# Redesigning a nanobody against glutathione S-transferase

The target was glutathione S-transferase from Actinomycetota: MMQPIFHIATVADWEAAQRSGAYTTSTRGRTLAEEGFIHASRTEQVAPVFERYYRDAGEPLVLLVVDPDRLSAEVRVEPVGADTYPHVYGPIDPAAVVEVHPLDADGRWGQSRDQR

The starting nanobody, numbered sequentially along its chain, was: QVQLQESGGGSVQAGGSLKLSCAASGRISSIWLMGWFRQAPGQDREFVATIIDDGSTYYADSVKGRFTISRDNAKNTGYLQMNSLKPEDTAVYYCAAYVSRSRAGGVLRLYWGQGTQVTVSS

Modelled complex:
Amino acid sequence: MMQPIFHIATVADWEAAQRSGAYTTSTRGRTLAEEGFIHASRTEQVAPVFERYYRDAGEPLVLLVVDPDRLSAEVRVEPVGADTYPHVYGPIDPAAVVEVHPLDADGRWGQSRDQR
Amino acid sequence: QVQLQESGGGSVQAGGSLKLSCAASGRISSIWLMGWFRQAPGQDREFVATIIDDGSTYYADSVKGRFTISRDNAKNTGYLQMNSLKPEDTAVYYCAAYVSRSRAGGVLRLYWGQGTQVTVSS
């Protein structure tokens, strides 16, 4: 039973993947074919990834919560700088995405952004 | 549960204007994003415009400056004003909405309308 992994996606890319059956964007503007894998994150890594790559995306973003047990692709936890990140070596099947959350302009999501 | 109903489609000559509406009804806690996508015959559905709950708007390059998206949160209704229409804007236009299910927010569900035809003749 693996912990969920997280991926920041544009609404446009996520819509396209739901139609095609395959999500293939790695990091903003970079493809699975170009990178060889799709970058993903642990929960605590979402905010710094947003800050580094997505703050100025100019389009609405969602956070995809991915169940790695539902992926057909291999997930490898690999070093990047002083940290490790999960990398998905193949397309993400939309059926492996178990939750979709809005990501606000400061990269926040879930109950921490909504105090009602 | 949630239904989206588009209206305002039709035929217009190039250079003309149309305004599309999308009314959301049903069990709605909040709507994060309302948007429009379009599909021309033989093409994939493409992004047109979105507006999120803080009023921020986003447009495809092909419509920027000609189309304006807006929403009325009290009516759960989104609008797309389409000016300076071109024959390449001819498509079925679909309204989309990401709706939050809970008072705490967070998890989104995507709903689509049935589509409304826009035809722009030269």
């Amino acid at each position: 039973m693996m912990q969920p992994i997280f991926h920041i996606a544009t609404v446009a890319d996520w819509e396209a993947a739901q139609r095609s059956g395959a999500y293939t964007t790695s990091t903003r503007g970079r493809t699975l074919a170009e990178e060889g894998f799709i970058h993903a994150s642990r929960t605590e890594q979402v905010a710094p990834v947003f800050e580094r790559y997505y703050r100025d995306a100019g389009e609405p973003l969602v956070l995809l919560v991915v169940d790695p047990d539902r992926l057909s692709a291999e997930v490898r936890v690999e070093p990047v700088g002083a940290d490790t990140y999960p990398h998905v070596y193949g397309p993400i099947d939309p059926a492996a995405v178990v939750e979709v959350h809005p990501l606000d302009a400061d990269g926040r999501w879930g109950q921490s952004r909504d105090q009602r | 549960q949630v239904q989206l109903q588009e209206s305002g489609g039709g035929s217009v000559q190039a250079g003309g204007s149309l305004k599309l509406s999308c009314a959301a009804s049903g069990r709605i806690s909040s709507i994060w994003l309302m948007g429009w996508f379009r599909q021309a015959p033989g093409q994939d559905r493409e992004f047109v415009a979105t507006i999120i709950d803080d009023g921020s708007t986003y447009y495809a390059d092909s419509v920027k400056g000609r189309f304006t998206i807006s929403r009325d949160n009290a009516k759960n209704t989104g609008y797309l004003q389409m000016n300076s229409l071109k024959p390449e804007d001819t498509a079925v236009y679909y309204c989309a909405a990401y709706v939050s299910r809970s008072r705490a927010g967070g998890v989104l569900r995507l709903y689509w309308g049935q589509g409304t035809q826009v035809t722009v003749s030269s």

All structures and outcomes here were predicted by computer, and none was tested experimentally.

## CDR3 and the target surface around V100 to P102

Round 1 made the change S100Y in the binder's CDR3 loop, where the serine had no consistent contact with the target. It was predicted to impair binding relative to the starting design. The variant could not be placed reliably on the target, so the cause was unclear.

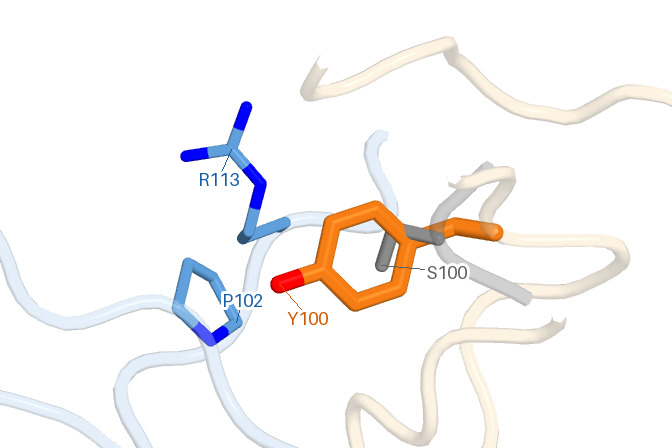
S100Y near target P102 and R113, with the old side chain gray, the new one orange and target residues blue. Here and below, any dashes link polar atoms that lie close in one sampled model; the text goes by what most predictions agree on, which may be fewer bonds.

Round 2 combined Y98H and G106E in CDR3. Y98 had grazed target V11, W14, Q18 and V100, and G106 had brushed target V100, H101 and P102. The pair was predicted to be damaging. No dependable complex emerged, though added polarity or charge may have suited this largely nonpolar surface poorly.

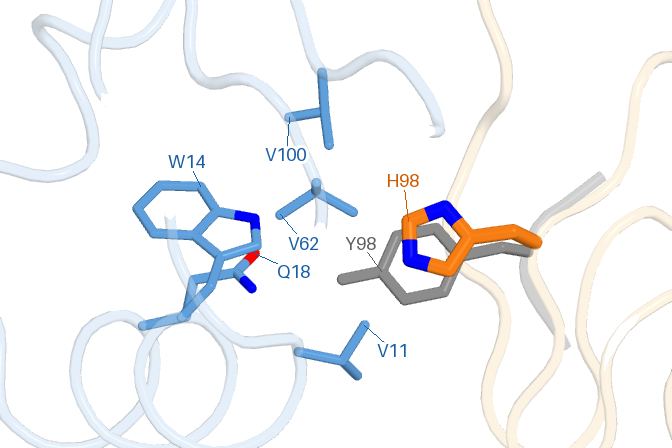
Y98H laid onto the earlier design's pose, with target V11, W14, Q18 and V100.

In round 3, G106F replaced the same lightly touching glycine, while L108I altered a leucine that lay against target V100, H101 and P102 and shared a backbone hydrogen bond with V100. Together they were predicted to be tolerated without a gain, so the starting design remained the running best. I108 kept the leucine's contacts. F106 met target G110 and Q111 and hydrogen-bonded through its backbone to target H101, but binder G105 lost its bond to target D114, perhaps cancelling any benefit.

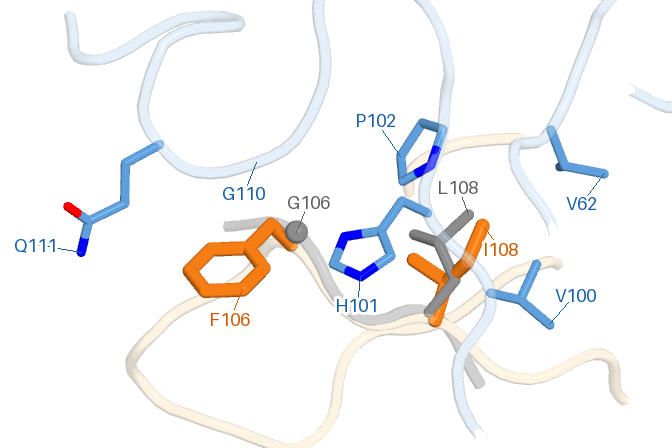
L108I and G106F beside target V100, H101, P102, G110 and Q111.

Round 4 paired Y98D, at the tyrosine grazing target V11 and W14, with V107A, at a valine resting on target E99 and H101. Binding was predicted to be impaired. The new contacts were uncertain, but either a charge near hydrophobic residues or the loss of valine's packing could have been responsible.

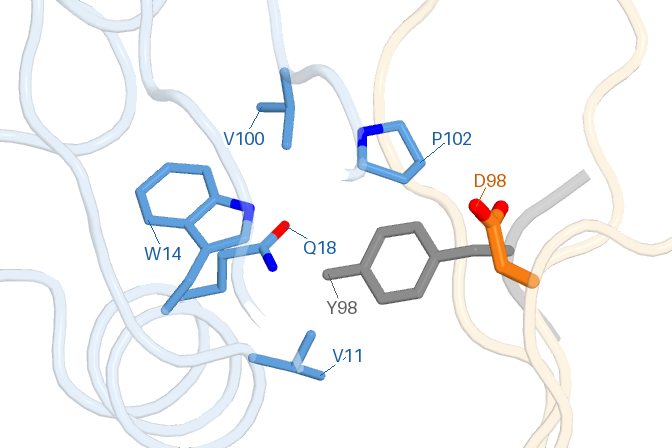
Y98D with target V11, W14, Q18, V100 and P102.

Round 5 introduced R103M and A104V in CDR3. Both original residues had faint contact with target D114, and A104 also with target Q111. These changes were predicted to be damaging. No reliable arrangement was found, and such slight original contacts did little to explain why.

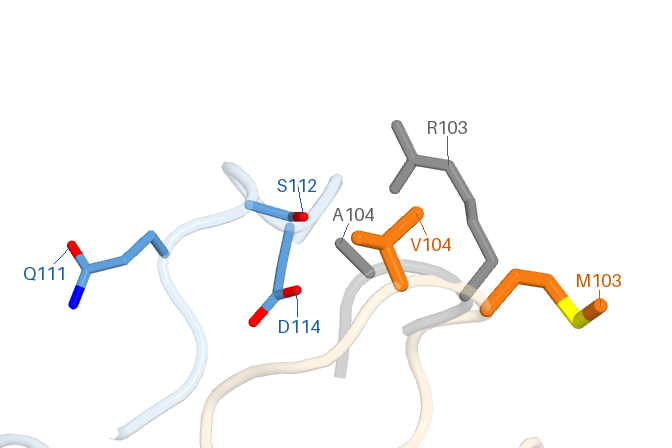
R103M and A104V near target Q111, S112 and D114.

## CDR1, CDR2 and the middle of CDR3

Round 6 joined S30P, at a CDR1 serine with no lasting target contact, to G105R, at the CDR3 glycine whose backbone bonded to target D114. The combination was predicted to be neutral and was not kept. P30 likewise found no steady partner, while the backbone of R105 bonded to target H101, plausibly an even exchange.

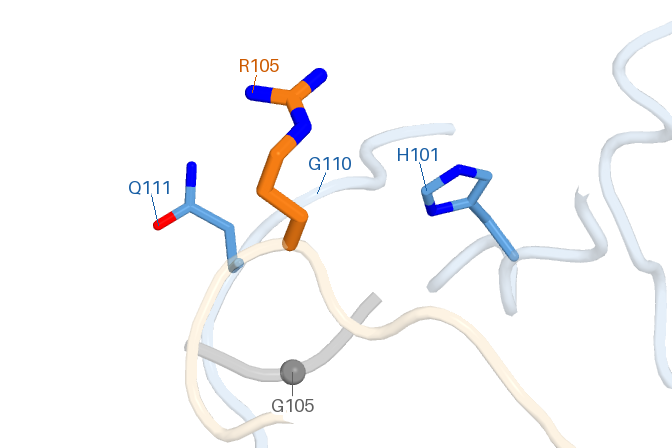
G105R with target H101, G110 and Q111, the old binder laid onto the new pose.

Round 7 tested L33M alone, at a CDR1 leucine nestled against target V11 and P60. It was predicted to impair binding. Although the variant's placement was uncertain, both side chains are hydrophobic, which suggested that branched leucine fitted this patch better than the longer, more flexible methionine.

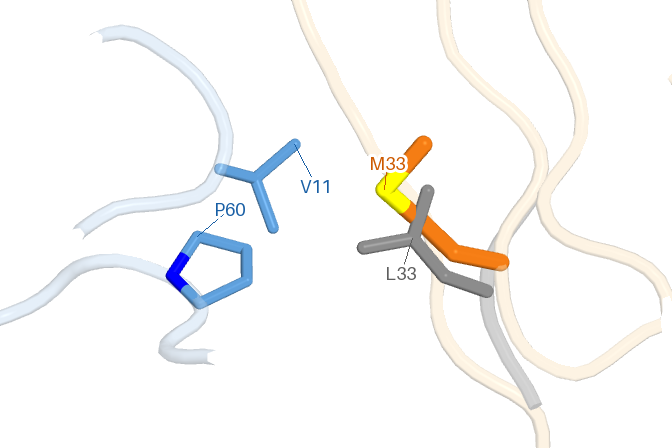
L33M beside target V11 and P60.

Round 8 brought together I52D and G105S. In CDR2, I52 had leaned on target P60, while G105 had supplied the backbone bond to target D114. The result was predicted to be damaging, with no trustworthy geometry. A carboxylate beside the proline ring may have been costly, as may the loss of glycine's flexibility.

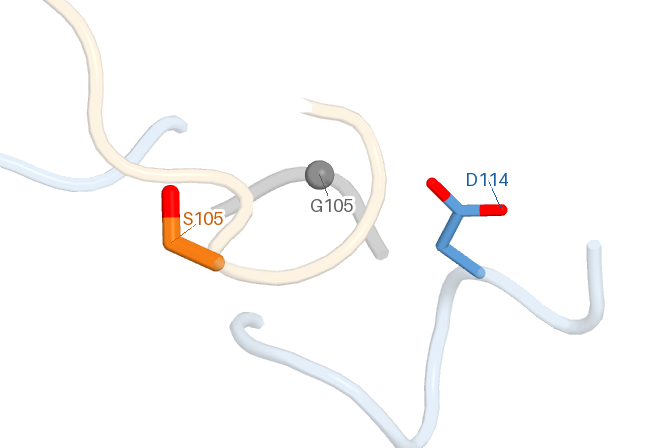
G105S laid onto the earlier design's pose, near target D114.

## CDR3 along the target strand and neighboring loop

Round 9 made V107A and L108Y, changing the two residues that covered the target strand from E99 to P102. Impaired binding was predicted. The new contacts could not be established, but shrinking one side chain and enlarging its neighbor may have spoiled their fit along the strand.

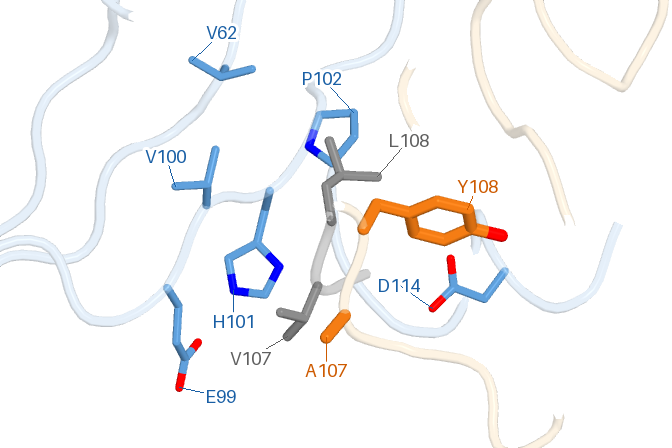
V107A and L108Y with target V62 and E99 to P102.

In round 10, L108Y was paired with I52T, replacing the leucine on that strand and the isoleucine on target P60. This too was predicted to be damaging, and the complex was poorly defined. Tyrosine may have been too bulky where isoleucine had fitted, although L108Y was never tested alone.

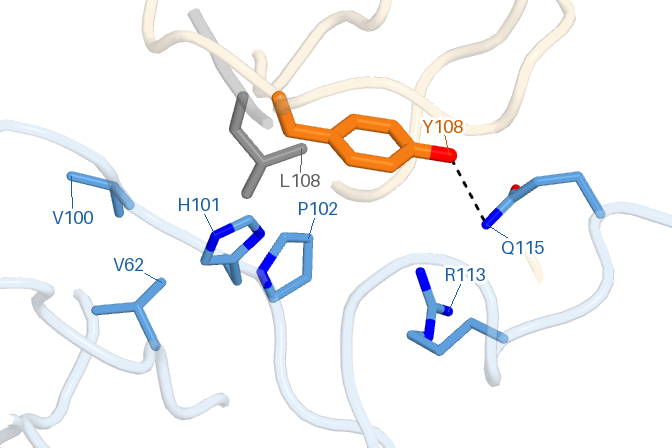
L108Y near target V62, V100, H101 and P102.

Round 11 tried R103K, at the arginine that only skimmed target D114. It was predicted to be tolerated, leaving the starting design as the running best. Keeping the positive charge may have sufficed, but the variant had no reliable placement to support that reading.

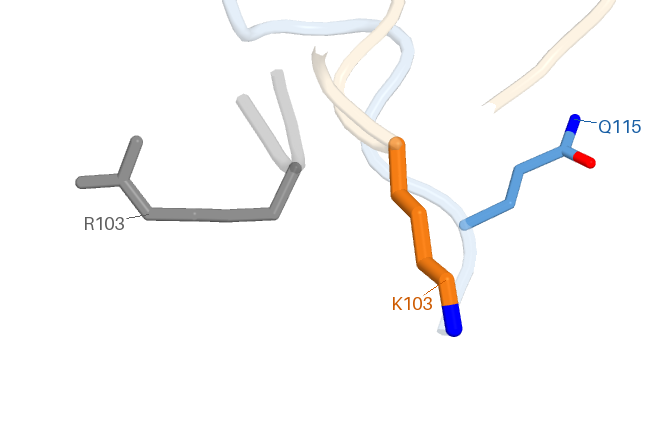
R103K with target Q115.

Round 12 combined Y98F and G106S. The tyrosine had made only glancing contact with target V11, W14, Q18 and V100, as had the glycine with target V100 to P102. The pair was predicted to improve binding, and both changes entered the running best. F98 now packed against target V11 and W14. S106 hydrogen-bonded to target H101 and the backbone of target G110, while binder G105 lost its bond to target D114. Removing the hydroxyl probably suited the hydrophobic patch, and serine offered a small polar link, but their contributions could not be separated.

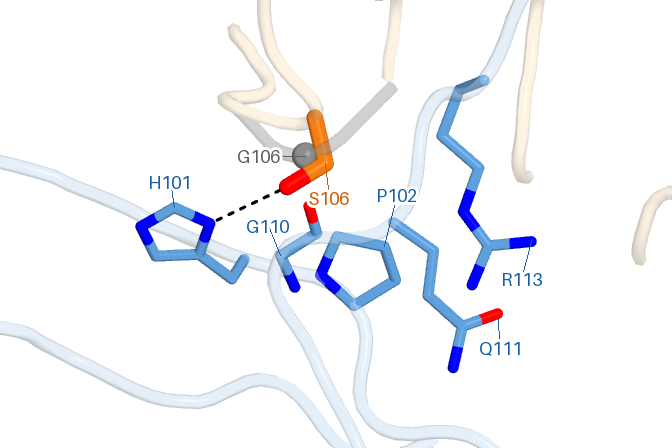
G106S among target H101, P102, G110, Q111 and R113.

Round 13 added S100T to this design, at a serine still lacking a steady target partner. The change was predicted to be advantageous and was carried forward in the running best. T100 rested against target R113, and binder L108 regained contact with target H101. Threonine's extra methyl group may have provided packing surface that serine lacked, although size alone could not explain this, given tyrosine's result in round 1.

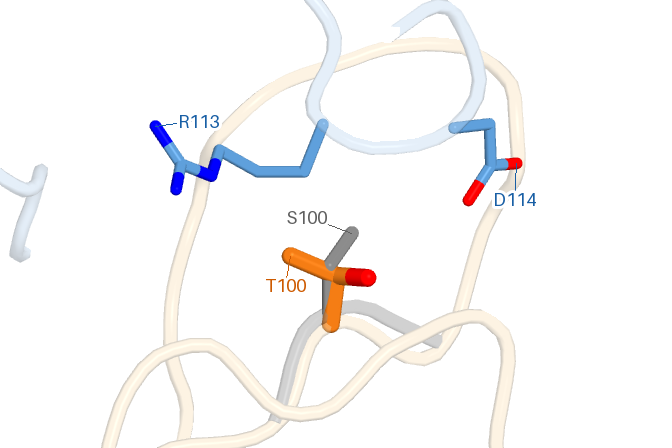
S100T beside target R113 and D114.

## The target loops around P60 and R113

Round 14 made S29F in CDR1, where the serine had brushed target D114. Compared with the running best, it was predicted to impair binding. F29 did pack against target D114, but a nonpolar ring is a poor partner for a carboxylate and may have displaced water without replacing its hydrogen bonds.

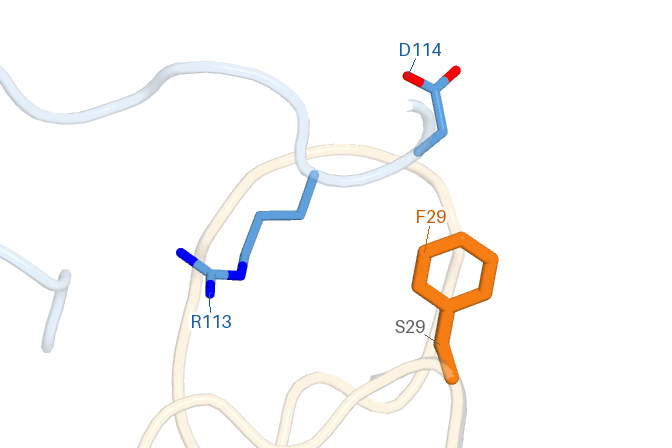
S29F near target R113 and D114.

Round 15 coupled S29D, at that same serine near target D114, with Y58W, at a CDR2 tyrosine lying across target G58, E59 and P60. The pair was predicted to be severely damaging. No credible complex was obtained. Repulsion between the aspartates, a poor fit of the larger ring, or both could have contributed.

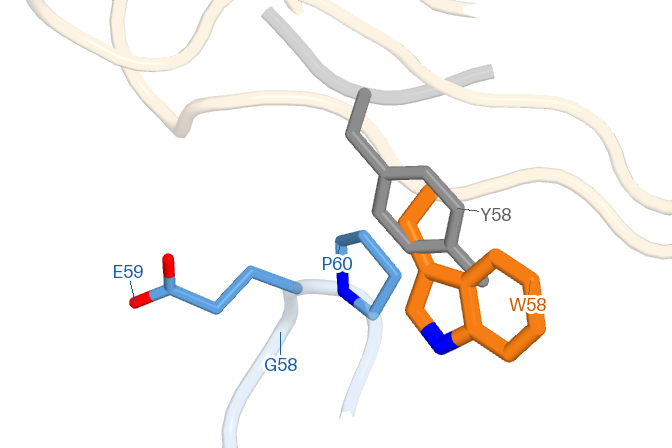
Y58W with target G58, E59 and P60.

Round 16 introduced F98Y and S106F. F98 had sat against target V11 and W14, while S106 had touched target P102 and hydrogen-bonded to target H101 and G110. Binding was predicted to be greatly impaired, and the new contacts were uncertain. Phenylalanine at binder position 106 had been tolerated in round 3, so the loss probably reflected giving up the gains of round 12.

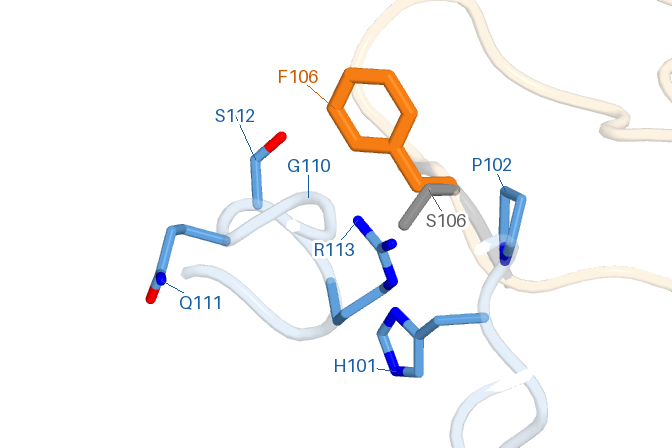
S106F beside target H101, P102 and G110 to R113.

Round 17 paired T100Y, at the threonine touching target R113, with A104T, at an alanine that by then had no stable target contact. The combination was predicted to be highly advantageous and became the running best. Y100 packed against target P102 and R113, while T104 touched target D114 and formed a backbone-to-backbone hydrogen bond with target R113. That arginine also gained hydrogen bonds from binder S30 and the backbones of binder S102 and R103, although it lost a salt bridge with binder D53. Binder S106 also lost its bond to target G110.

The new network probably outweighed these losses. Since tyrosine at binder position 100 had been damaging in round 1, its fit here apparently depended on T104, the earlier changes, or both.

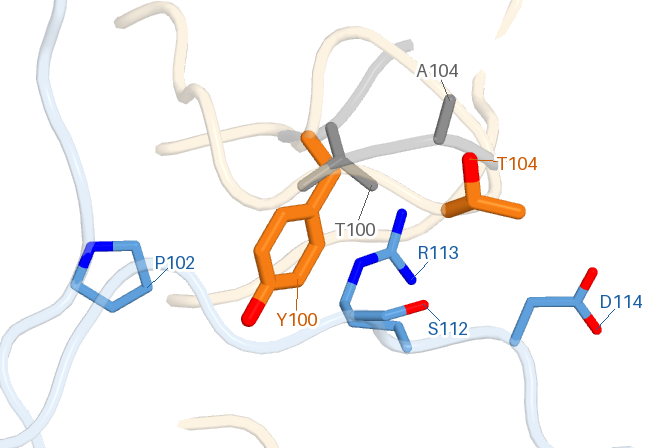
T100Y and A104T with target P102, S112, R113 and D114.

## The whole interface

The best design overall came from round 17 and carried Y98F, S100Y, A104T and G106S relative to the start. It was predicted to bind far better, with a confidently modelled interface.

Its sequence was: QVQLQESGGGSVQAGGSLKLSCAASGRISSIWLMGWFRQAPGQDREFVATIIDDGSTYYADSVKGRFTISRDNAKNTGYLQMNSLKPEDTAVYYCAAFVYRSRTGSVLRLYWGQGTQVTVSS

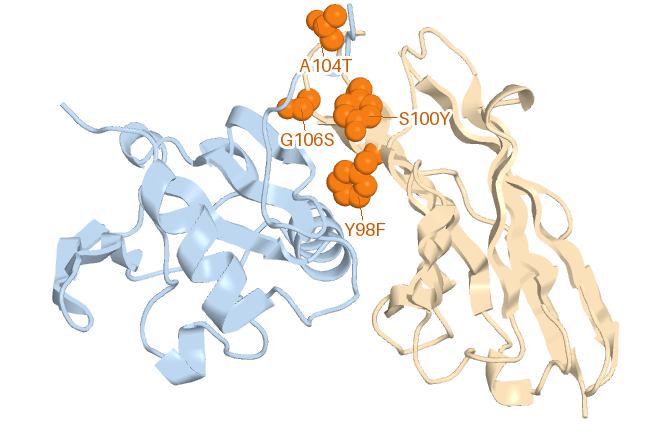
The final complex, with the target pale blue, the binder pale orange and side chains that differ from the start as orange spheres.

The predictions favored a binder that covered the target's nonpolar patches with closely fitting side chains. Binder W32 and L33 lay on target V11 and P60, binder Y58 on target G58 to P60, and binder F98 on target V11 and W14. Branched hydrophobic residues at binder positions 107 and 108 followed the target strand, with a backbone bond to target V100. Binder F37, R45, L110 and W112 met the target helix at E15, where R45 formed a salt bridge, although none of these four was varied.

Around target H101 and R113, the predictions favored hydrogen bonds supported by packing: serine at binder position 106, and tyrosine at 100 together with threonine at 104, in a CDR3 whose backbone bonded to target R113.

They disfavored methionine at binder position 33, phenylalanine at 29, and tyrosine at 100 as a lone change to the starting design. Less certainly, because the changes came in pairs, they argued against acidic residues beside the nonpolar patches, alanine at binder position 107, and larger aromatic side chains at 58 and 108.